A histidine on one strand of the target, a DUF4258 domain-containing protein from Parvibaculum sp., marked the site where a nanobody was modelled. A leucine and a phenylalanine lay nearby, offering nonpolar surface among many charged residues. All structures were generated by a model, and the effects on binding were predicted from those interfaces rather than measured.

Target sequence: MMGKPLLFTRHARTVMEERSIPEEWVTMTTARPDHLEHDPAQKGAFRAFLRIPAFGNRVLRVVYYEELDTCRVITVFFDRGARRKGLAT

Starting nanobody: QVQLVESGGGSVQAGGSLRLSCAASGVTSNLNSMGWFRQAPGKQREFVAAINWKDGSTYYADSVKGRFTITRDNAKNTMYLQMDSLKPEDTAVYYCNAILRIAPGRFENYWGQGTQVTVSS

A model of the two together, with the target as the first chain:
């Protein structure tokens, strides 16, 4: 099942470039996450997590708002805490 | 097939109360959390409240805190939103949201079709 199209904030695009995170990984994470939860800190956003085998099985966290037709990605980063807790397996 | 069915919407004067319900069917074991979002005409959908299905923790948008209360009935896979001290600004379509773990390592996000709440002055 394909996920909704993504829109990226300027901050999200900057972070993706700085951390060499391809859009494909973000798309996979929002479309078919290993773990998904409401973001307690950024109320109204979702936290999606996916283990990335191509990058040492590190866990990518994507924070986004889900709108009617799109998902607006706010930030992305590799979450060592989620990997340690096994949230994405 | 997962279905989320909202009910309890309607019209009320400012200062009044409404209680919304959302029943989740097709969710035999694995609700992770549920929540309420709303969308007023010409605005983006915004968060209202959420409840973690495992531990019962609740979260509220600042604009509704102290006026709205989210609760759950685990046995019925149903969540409720008690809305008190309603204001015209609360007028919106209210959407039920559910996050399910449909298999180990696979989560999905589900949305209801919405129920209208109208608060008149």
């Amino acid at each position: 099942m394909m996920g909704k199209p993504l829109l990226f904030t300027r901050h999200a695009r900057t972070v993706m470039e700085e951390r060499s995170i391809p859009e494909e990984w973000v798309t996979m994470t929002t479309a078919r996450p290993d773990h998904l939860e409401h973001d307690p800190a950024q109320k109204g956003a979702f936290r999606a997590f996916l283990r990335i085998p191509a990058f040492g099985n590190r866990v990518l966290r994507v924070v986004y708002y889900e709108e009617l037709d799109t998902c607006r990605v706010i930030t992305v980063f590799f979450d060592r805490g989620a990997r340690r807790k096994g949230l994405a397996t | 097939q997962v279905q989320l069915v909202e009910s309890g919407g309607g019209s009320v004067q400012a200062g009044g109360s409404l209680r919304l319900s959302c029943a989740a069917s097709g969710v035999t074991s694995n609700l992770n959390s549920m929540g309420w979002f709303r969308q007023a005409p010409g605005k983006q959908r915004e968060f209202v409240a959420a409840i973690n299905w495992k531990d019962g923790s609740t979260y509220y948008a600042d604009s509704v805190k102290g006026r709205f209360t989210i609760t759950r009935d685990n046995a019925k896979n149903t969540m409720y939103l008690q809305m008190d001290s309603l204001k015209p600004e609360d007028t919106a379509v209210y959407y039920c949201n559910a996050i399910l773990r449909i298999a180990p390592g696979r989560f999905e996000n589900y949305w209801g079709q919405g129920t209208q709440v109208t608060v008149s002055s």

Residues are numbered sequentially along each chain, not by an antibody scheme. The histidine, target H38, met all three of the binder's complementarity-determining regions (CDRs), through S33, A50, N97 and I99. The phenylalanine, target F46, lay against both CDR3 and the framework. Each mutation was made in the current lead, the best nanobody up to that point.

## Design 1: R106→L

Given R106→L in CDR3, the model expected diminished binding. The arginine had rested against target R32 despite their like charges, and leucine kept that contact while removing the repulsion. The contacts therefore did not explain the loss, although the position may prefer a polar side chain. The starting nanobody remained the current lead.

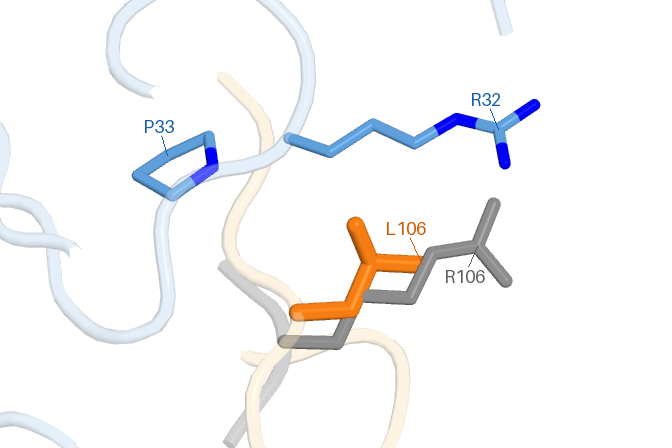
R106→L beside target R32 and P33, with the old side chain in gray, the new one in orange and target residues in blue. Throughout, dashed lines are the polar contacts of just the one model drawn; some don't hold up in repeat predictions, and the text doesn't count them.

## Design 2: G35→R

With G35→R in CDR1, predicted binding dropped sharply. Glycine had only grazed target H38, and with arginine the nanobody could not be placed reliably. Glycine has no side chain, so a long, charged replacement probably found too little room. The mutation was discarded.

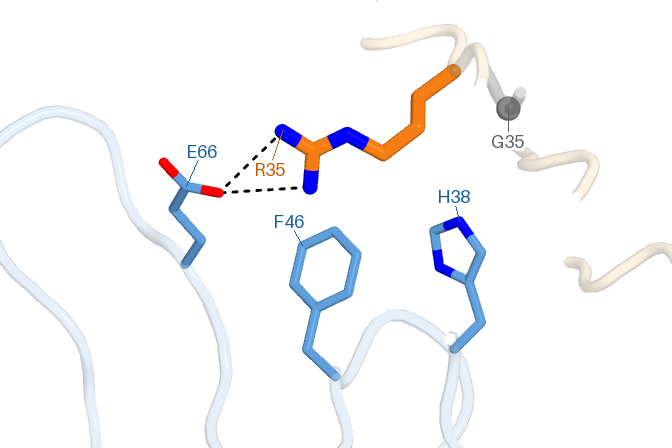
G35→R with target H38, F46 and E66.

## Design 3: G105→A

Against the current lead, G105→A in CDR3 was predicted to bind better. Glycine had merely brushed target P33, D34 and T89, whereas alanine settled against D34. The added methyl group may have improved the fit while restricting the flexibility of the loop. This design became the current lead.

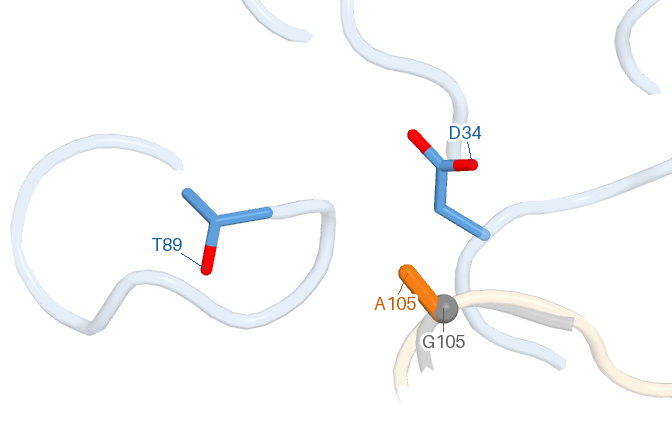
G105→A beside target D34 and T89.

## Design 4: F107→K

Modelling suggested that, upon F107→K in CDR3, the binder lost much of its affinity. Phenylalanine had lain along target D34, H35 and L36, its backbone hydrogen-bonded to that of P33. The lysine variant gave no dependable complex and was dropped. Lysine has the same backbone groups, so the loss more likely came from exchanging a broad ring for a flexible, charged chain.

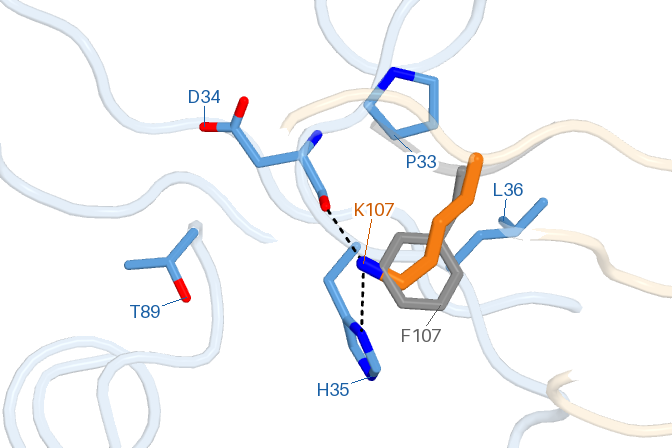
F107→K with target P33, D34, H35 and L36.

## Design 5: N109→Q

For N109→Q in CDR3, the model expected weaker binding. Asparagine had touched target L36 and F46 and hydrogen-bonded to E66. Glutamine kept these contacts and added a hydrogen bond to target Y64, but binder W111 lost its bond to E66, and binder R106 no longer rested on target R32. The extra length apparently cost more elsewhere than it gained locally, and asparagine stayed.

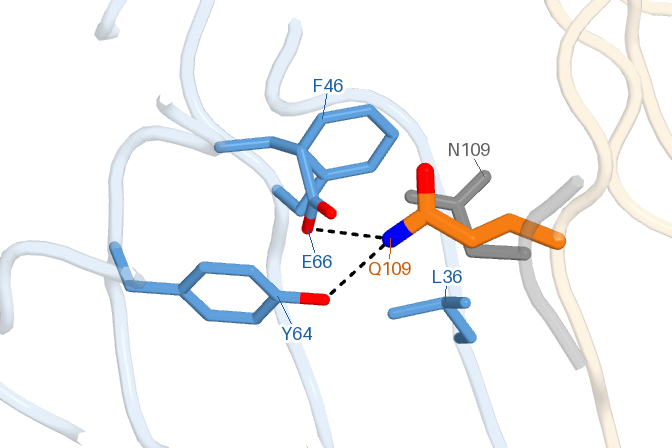
N109→Q among target L36, F46, Y64 and E66.

## Design 6: Y110→H

With Y110→H in CDR3, computed binding rose. Neither side chain made a lasting contact with the target, so the contacts offered no explanation; an indirect effect on the shape of the loop was possible. The mutation joined G105→A in the current lead.

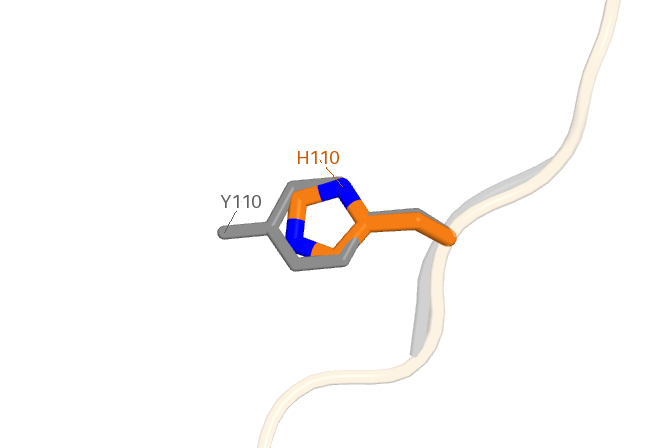
Y110→H, with no target residue near enough to be drawn.

## Design 7: N109→R

Compared with the current lead, N109→R was predicted to bind worse. Arginine kept the packing against target L36 and F46, formed a salt bridge with E66 and hydrogen-bonded to Y64. Elsewhere, binder N32 and Y59 gained contacts with target L36 and P40, respectively, but binder F37 parted from target F46. Accommodating the long side chain may have disturbed packing enough to outweigh the charge pairing. It was not kept.

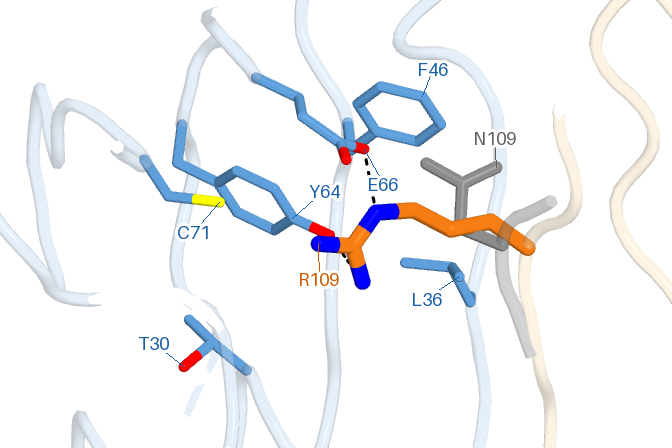
N109→R with target L36, F46, Y64 and E66.

## Design 8: N109→F

Modelling suggested that N109→F cost the binder a large part of its affinity. No reliable bound arrangement emerged, and asparagine was retained. Phenylalanine cannot donate the hydrogen bond that asparagine had made to target E66, and its rigid ring probably fitted less easily than the flexible chains of glutamine and arginine.

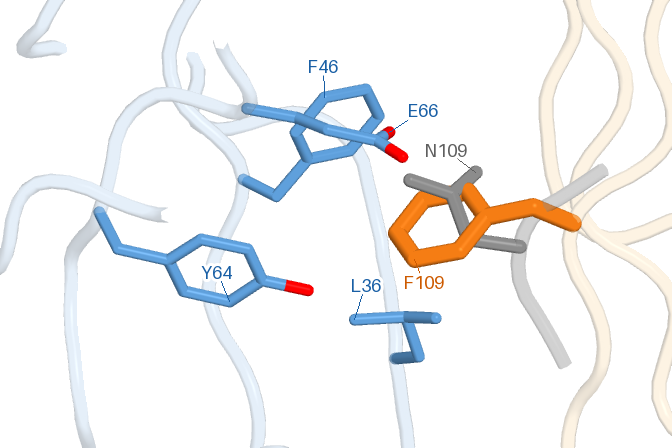
N109→F beside target L36, F46, Y64 and E66.

## Design 9: N97→Y

Given N97→Y in CDR3, the model expected greatly diminished binding. Asparagine had hydrogen-bonded to target H38 while lying against F46, a dual role suited to a compact amide. With tyrosine, the binder's placement became uncertain, presumably because a further ring crowded those of the target. The current lead was unchanged.

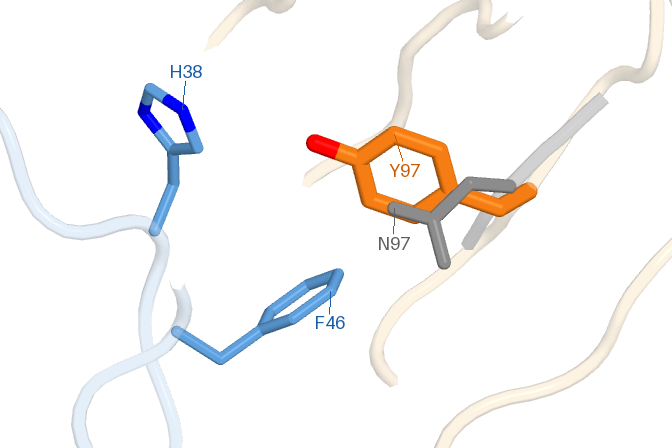
N97→Y with target H38 and F46.

## Design 10: F107→Y

With F107→Y, predicted binding stayed about level. Tyrosine preserved the backbone hydrogen bond to target P33 and the packing along D34, H35 and L36, and added a hydrogen bond to H35. Taken with the lysine result, this suggested that the ring mattered most, and that the new bond may only have replaced one to water. Phenylalanine was kept.

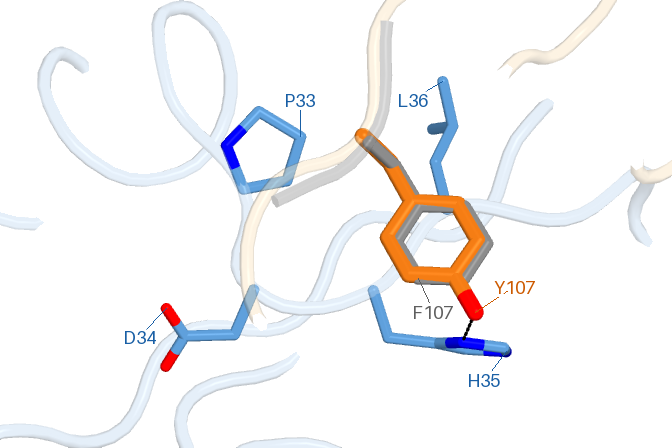
F107→Y alongside target P33, D34, H35 and L36.

## Design 11: I99→H

Relative to the current lead, I99→H in CDR3 was predicted to bind far worse. Isoleucine had nestled against target L36, E37, H38 and F46, at the heart of the site. The histidine variant had no convincing placement and was set aside. A flat, polar ring was probably a poor substitute for branched hydrocarbon between leucine and phenylalanine.

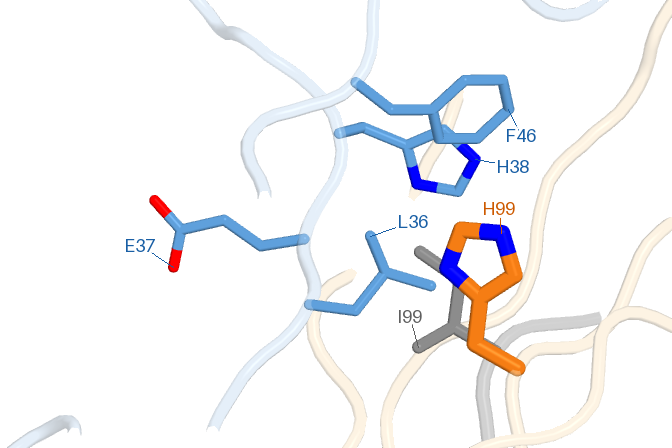
I99→H among target L36, E37, H38 and F46.

## Design 12: S33→Y

Modelling suggested that, upon S33→Y in CDR1, the binder roughly retained its affinity. Serine had hydrogen-bonded to target H38, and tyrosine leaned against that residue instead. One kind of interaction seemed to compensate for the other, with room here for a ring. The current lead kept serine.

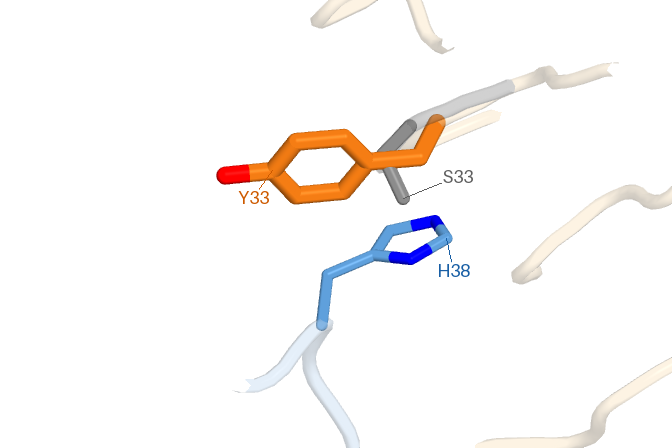
S33→Y beside target H38.

## Design 13: I99→F

For I99→F, the model expected reduced binding. Phenylalanine reached the same target residues as isoleucine, but binder N97 lost its packing against target F46, as did binder N109 against both L36 and F46. New contacts from binder N32 and Y59 did not make up the difference. The nonpolar ring seemed more tolerable than histidine, yet bulky enough to displace its neighbours. Isoleucine stayed.

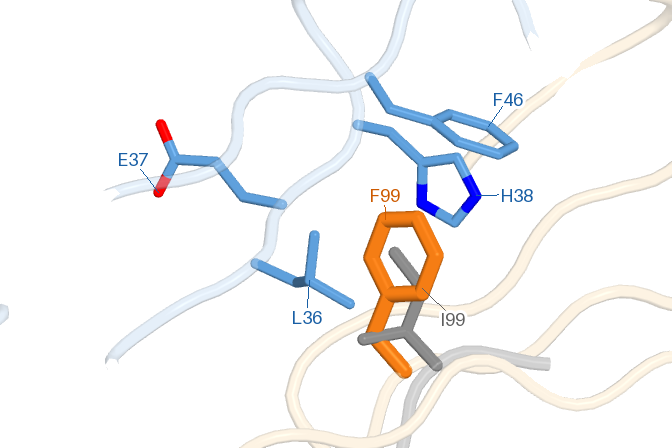
I99→F with target L36, E37, H38 and F46.

## Design 14: A105→S

Computed binding held about steady with A105→S. In the current lead, alanine touched target D34 and T89. Serine stayed against D34 and hydrogen-bonded to T89, while binder R106 lost its packing with target R32. Either small side chain appeared to serve, and alanine was carried forward.

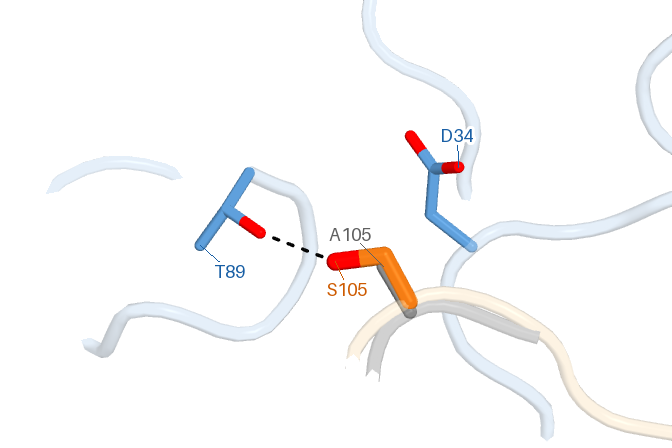
A105→S beside target D34 and T89.

## Design 15: N97→F

Against the current lead, N97→F was predicted to bind far worse. The complex could not be modelled with confidence, and the mutation was dropped. Phenylalanine could not supply asparagine's hydrogen bond to target H38. Since tyrosine had fared similarly despite its hydroxyl, bulk beside target H38 and F46 was the likely shared problem.

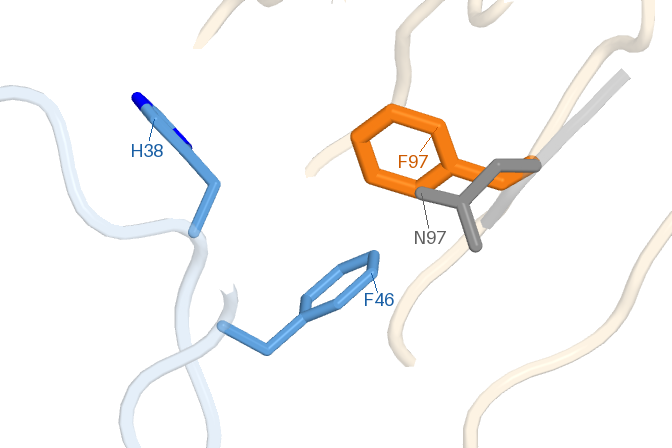
N97→F with target H38 and F46.

## Design 16: A50→V

Modelling suggested that, upon A50→V in CDR2, the binder gained affinity. Valine lay against target H38, as alanine had, and binder Y59 gained a contact with target K43. The modestly larger side chain may have filled spare space beside the histidine ring. The mutation entered the current lead alongside G105→A and Y110→H.

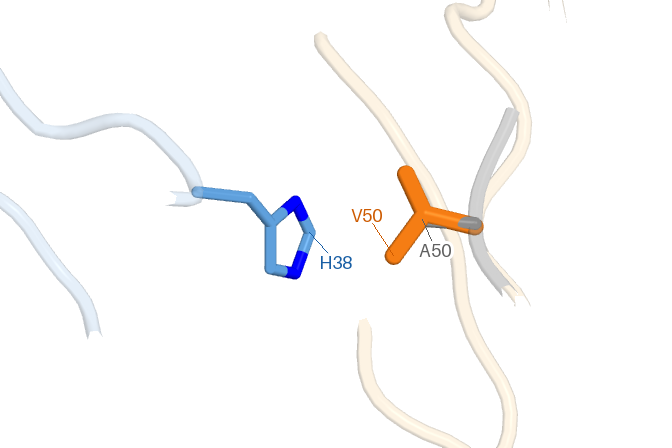
A50→V beside target H38.

## Design 17: I99→R

Given I99→R, the model expected much weaker binding. Where isoleucine had fitted against target L36, E37, H38 and F46, arginine yielded no trustworthy complex. Even with acidic E37 nearby, burying a long, charged side chain against nonpolar surface was probably too costly. Isoleucine was retained.

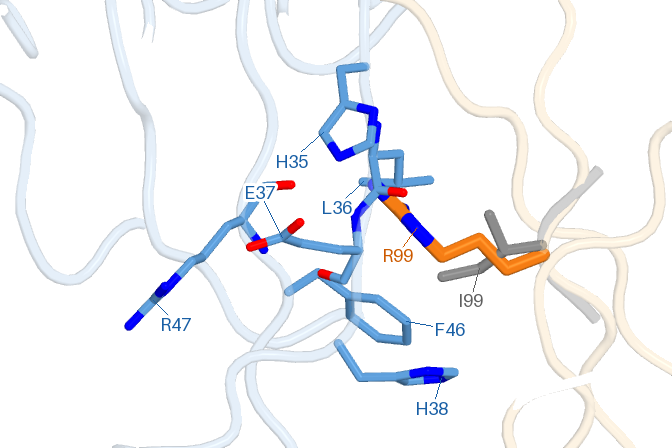
I99→R overlaid on the earlier design's pose, with target L36, E37, H38 and F46.

## Design 18: N97→F with V50 present

When N97→F was made in the lead that now carried valine at position 50, predicted binding again fell steeply. The binder found no well-defined position on the target. The change beside target H38 had apparently made no room for a ring, and asparagine stayed, with its hydrogen bond to that histidine.

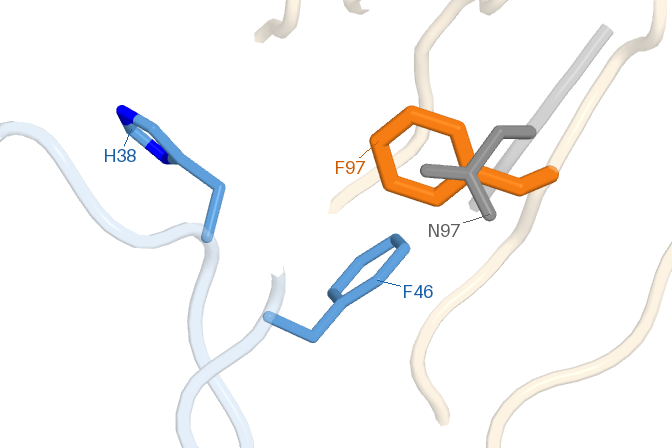
N97→F beside target H38 and F46.

## Design 19: R106→Q

R106→Q was predicted to bind about as well as the current lead. Glutamine replaced the like-charge encounter with target R32 by a hydrogen bond, but a backbone hydrogen bond between binder R45 and target E67 was lost. These changes may have cancelled. Together with the leucine result, this suggested that polarity mattered more here than charge. Arginine was kept.

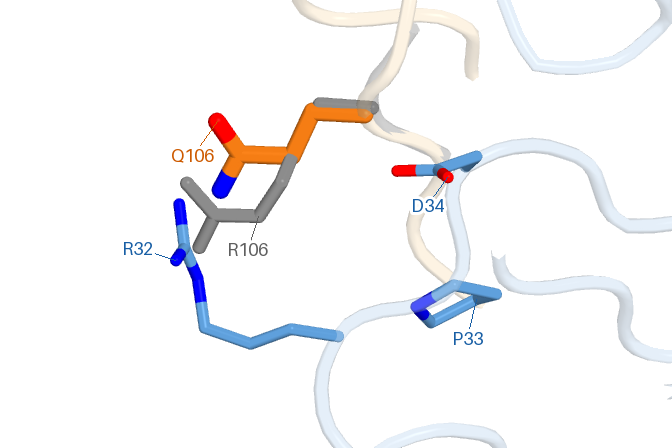
R106→Q with target R32, P33 and D34.

## What the target wanted

The best design overall was design 16, which combined A50→V, G105→A and Y110→H and was predicted to bind far better than the starting nanobody.

Final sequence: QVQLVESGGGSVQAGGSLRLSCAASGVTSNLNSMGWFRQAPGKQREFVAVINWKDGSTYYADSVKGRFTITRDNAKNTMYLQMDSLKPEDTAVYYCNAILRIAPARFENHWGQGTQVTVSS

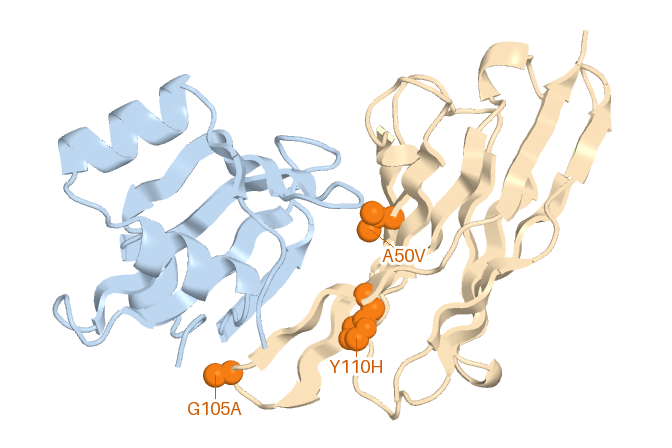
The whole final complex, with the target in pale blue, the binder in pale orange and the side chains that differ from the start as orange spheres.

The predictions favored a closely fitted CDR3 over target L36, H38 and F46. That meant a compact N97 hydrogen-bonding to target H38, a branched, nonpolar I99 at the centre, phenylalanine or tyrosine at 107 along target D34 to L36, and a short, polar N109 reaching target E66. Around this core, binder F37 and W111 covered target F46, while binder F47, Y59, Y60 and D62 engaged target K43, although no mutation tested these positions.

Predicted gains came from small nonpolar additions, valine at binder position 50 and alanine at 105 (where serine did about as well), and from histidine at 110, for reasons the contacts did not reveal. Position 33 accepted serine or tyrosine, and 106 did better with a polar side chain than with leucine. The predictions argued against arginine at 35, aromatic rings at 97, rings or positive charge at 99, lysine at 107 and larger side chains at 109, even those that offered an extra hydrogen bond or a salt bridge.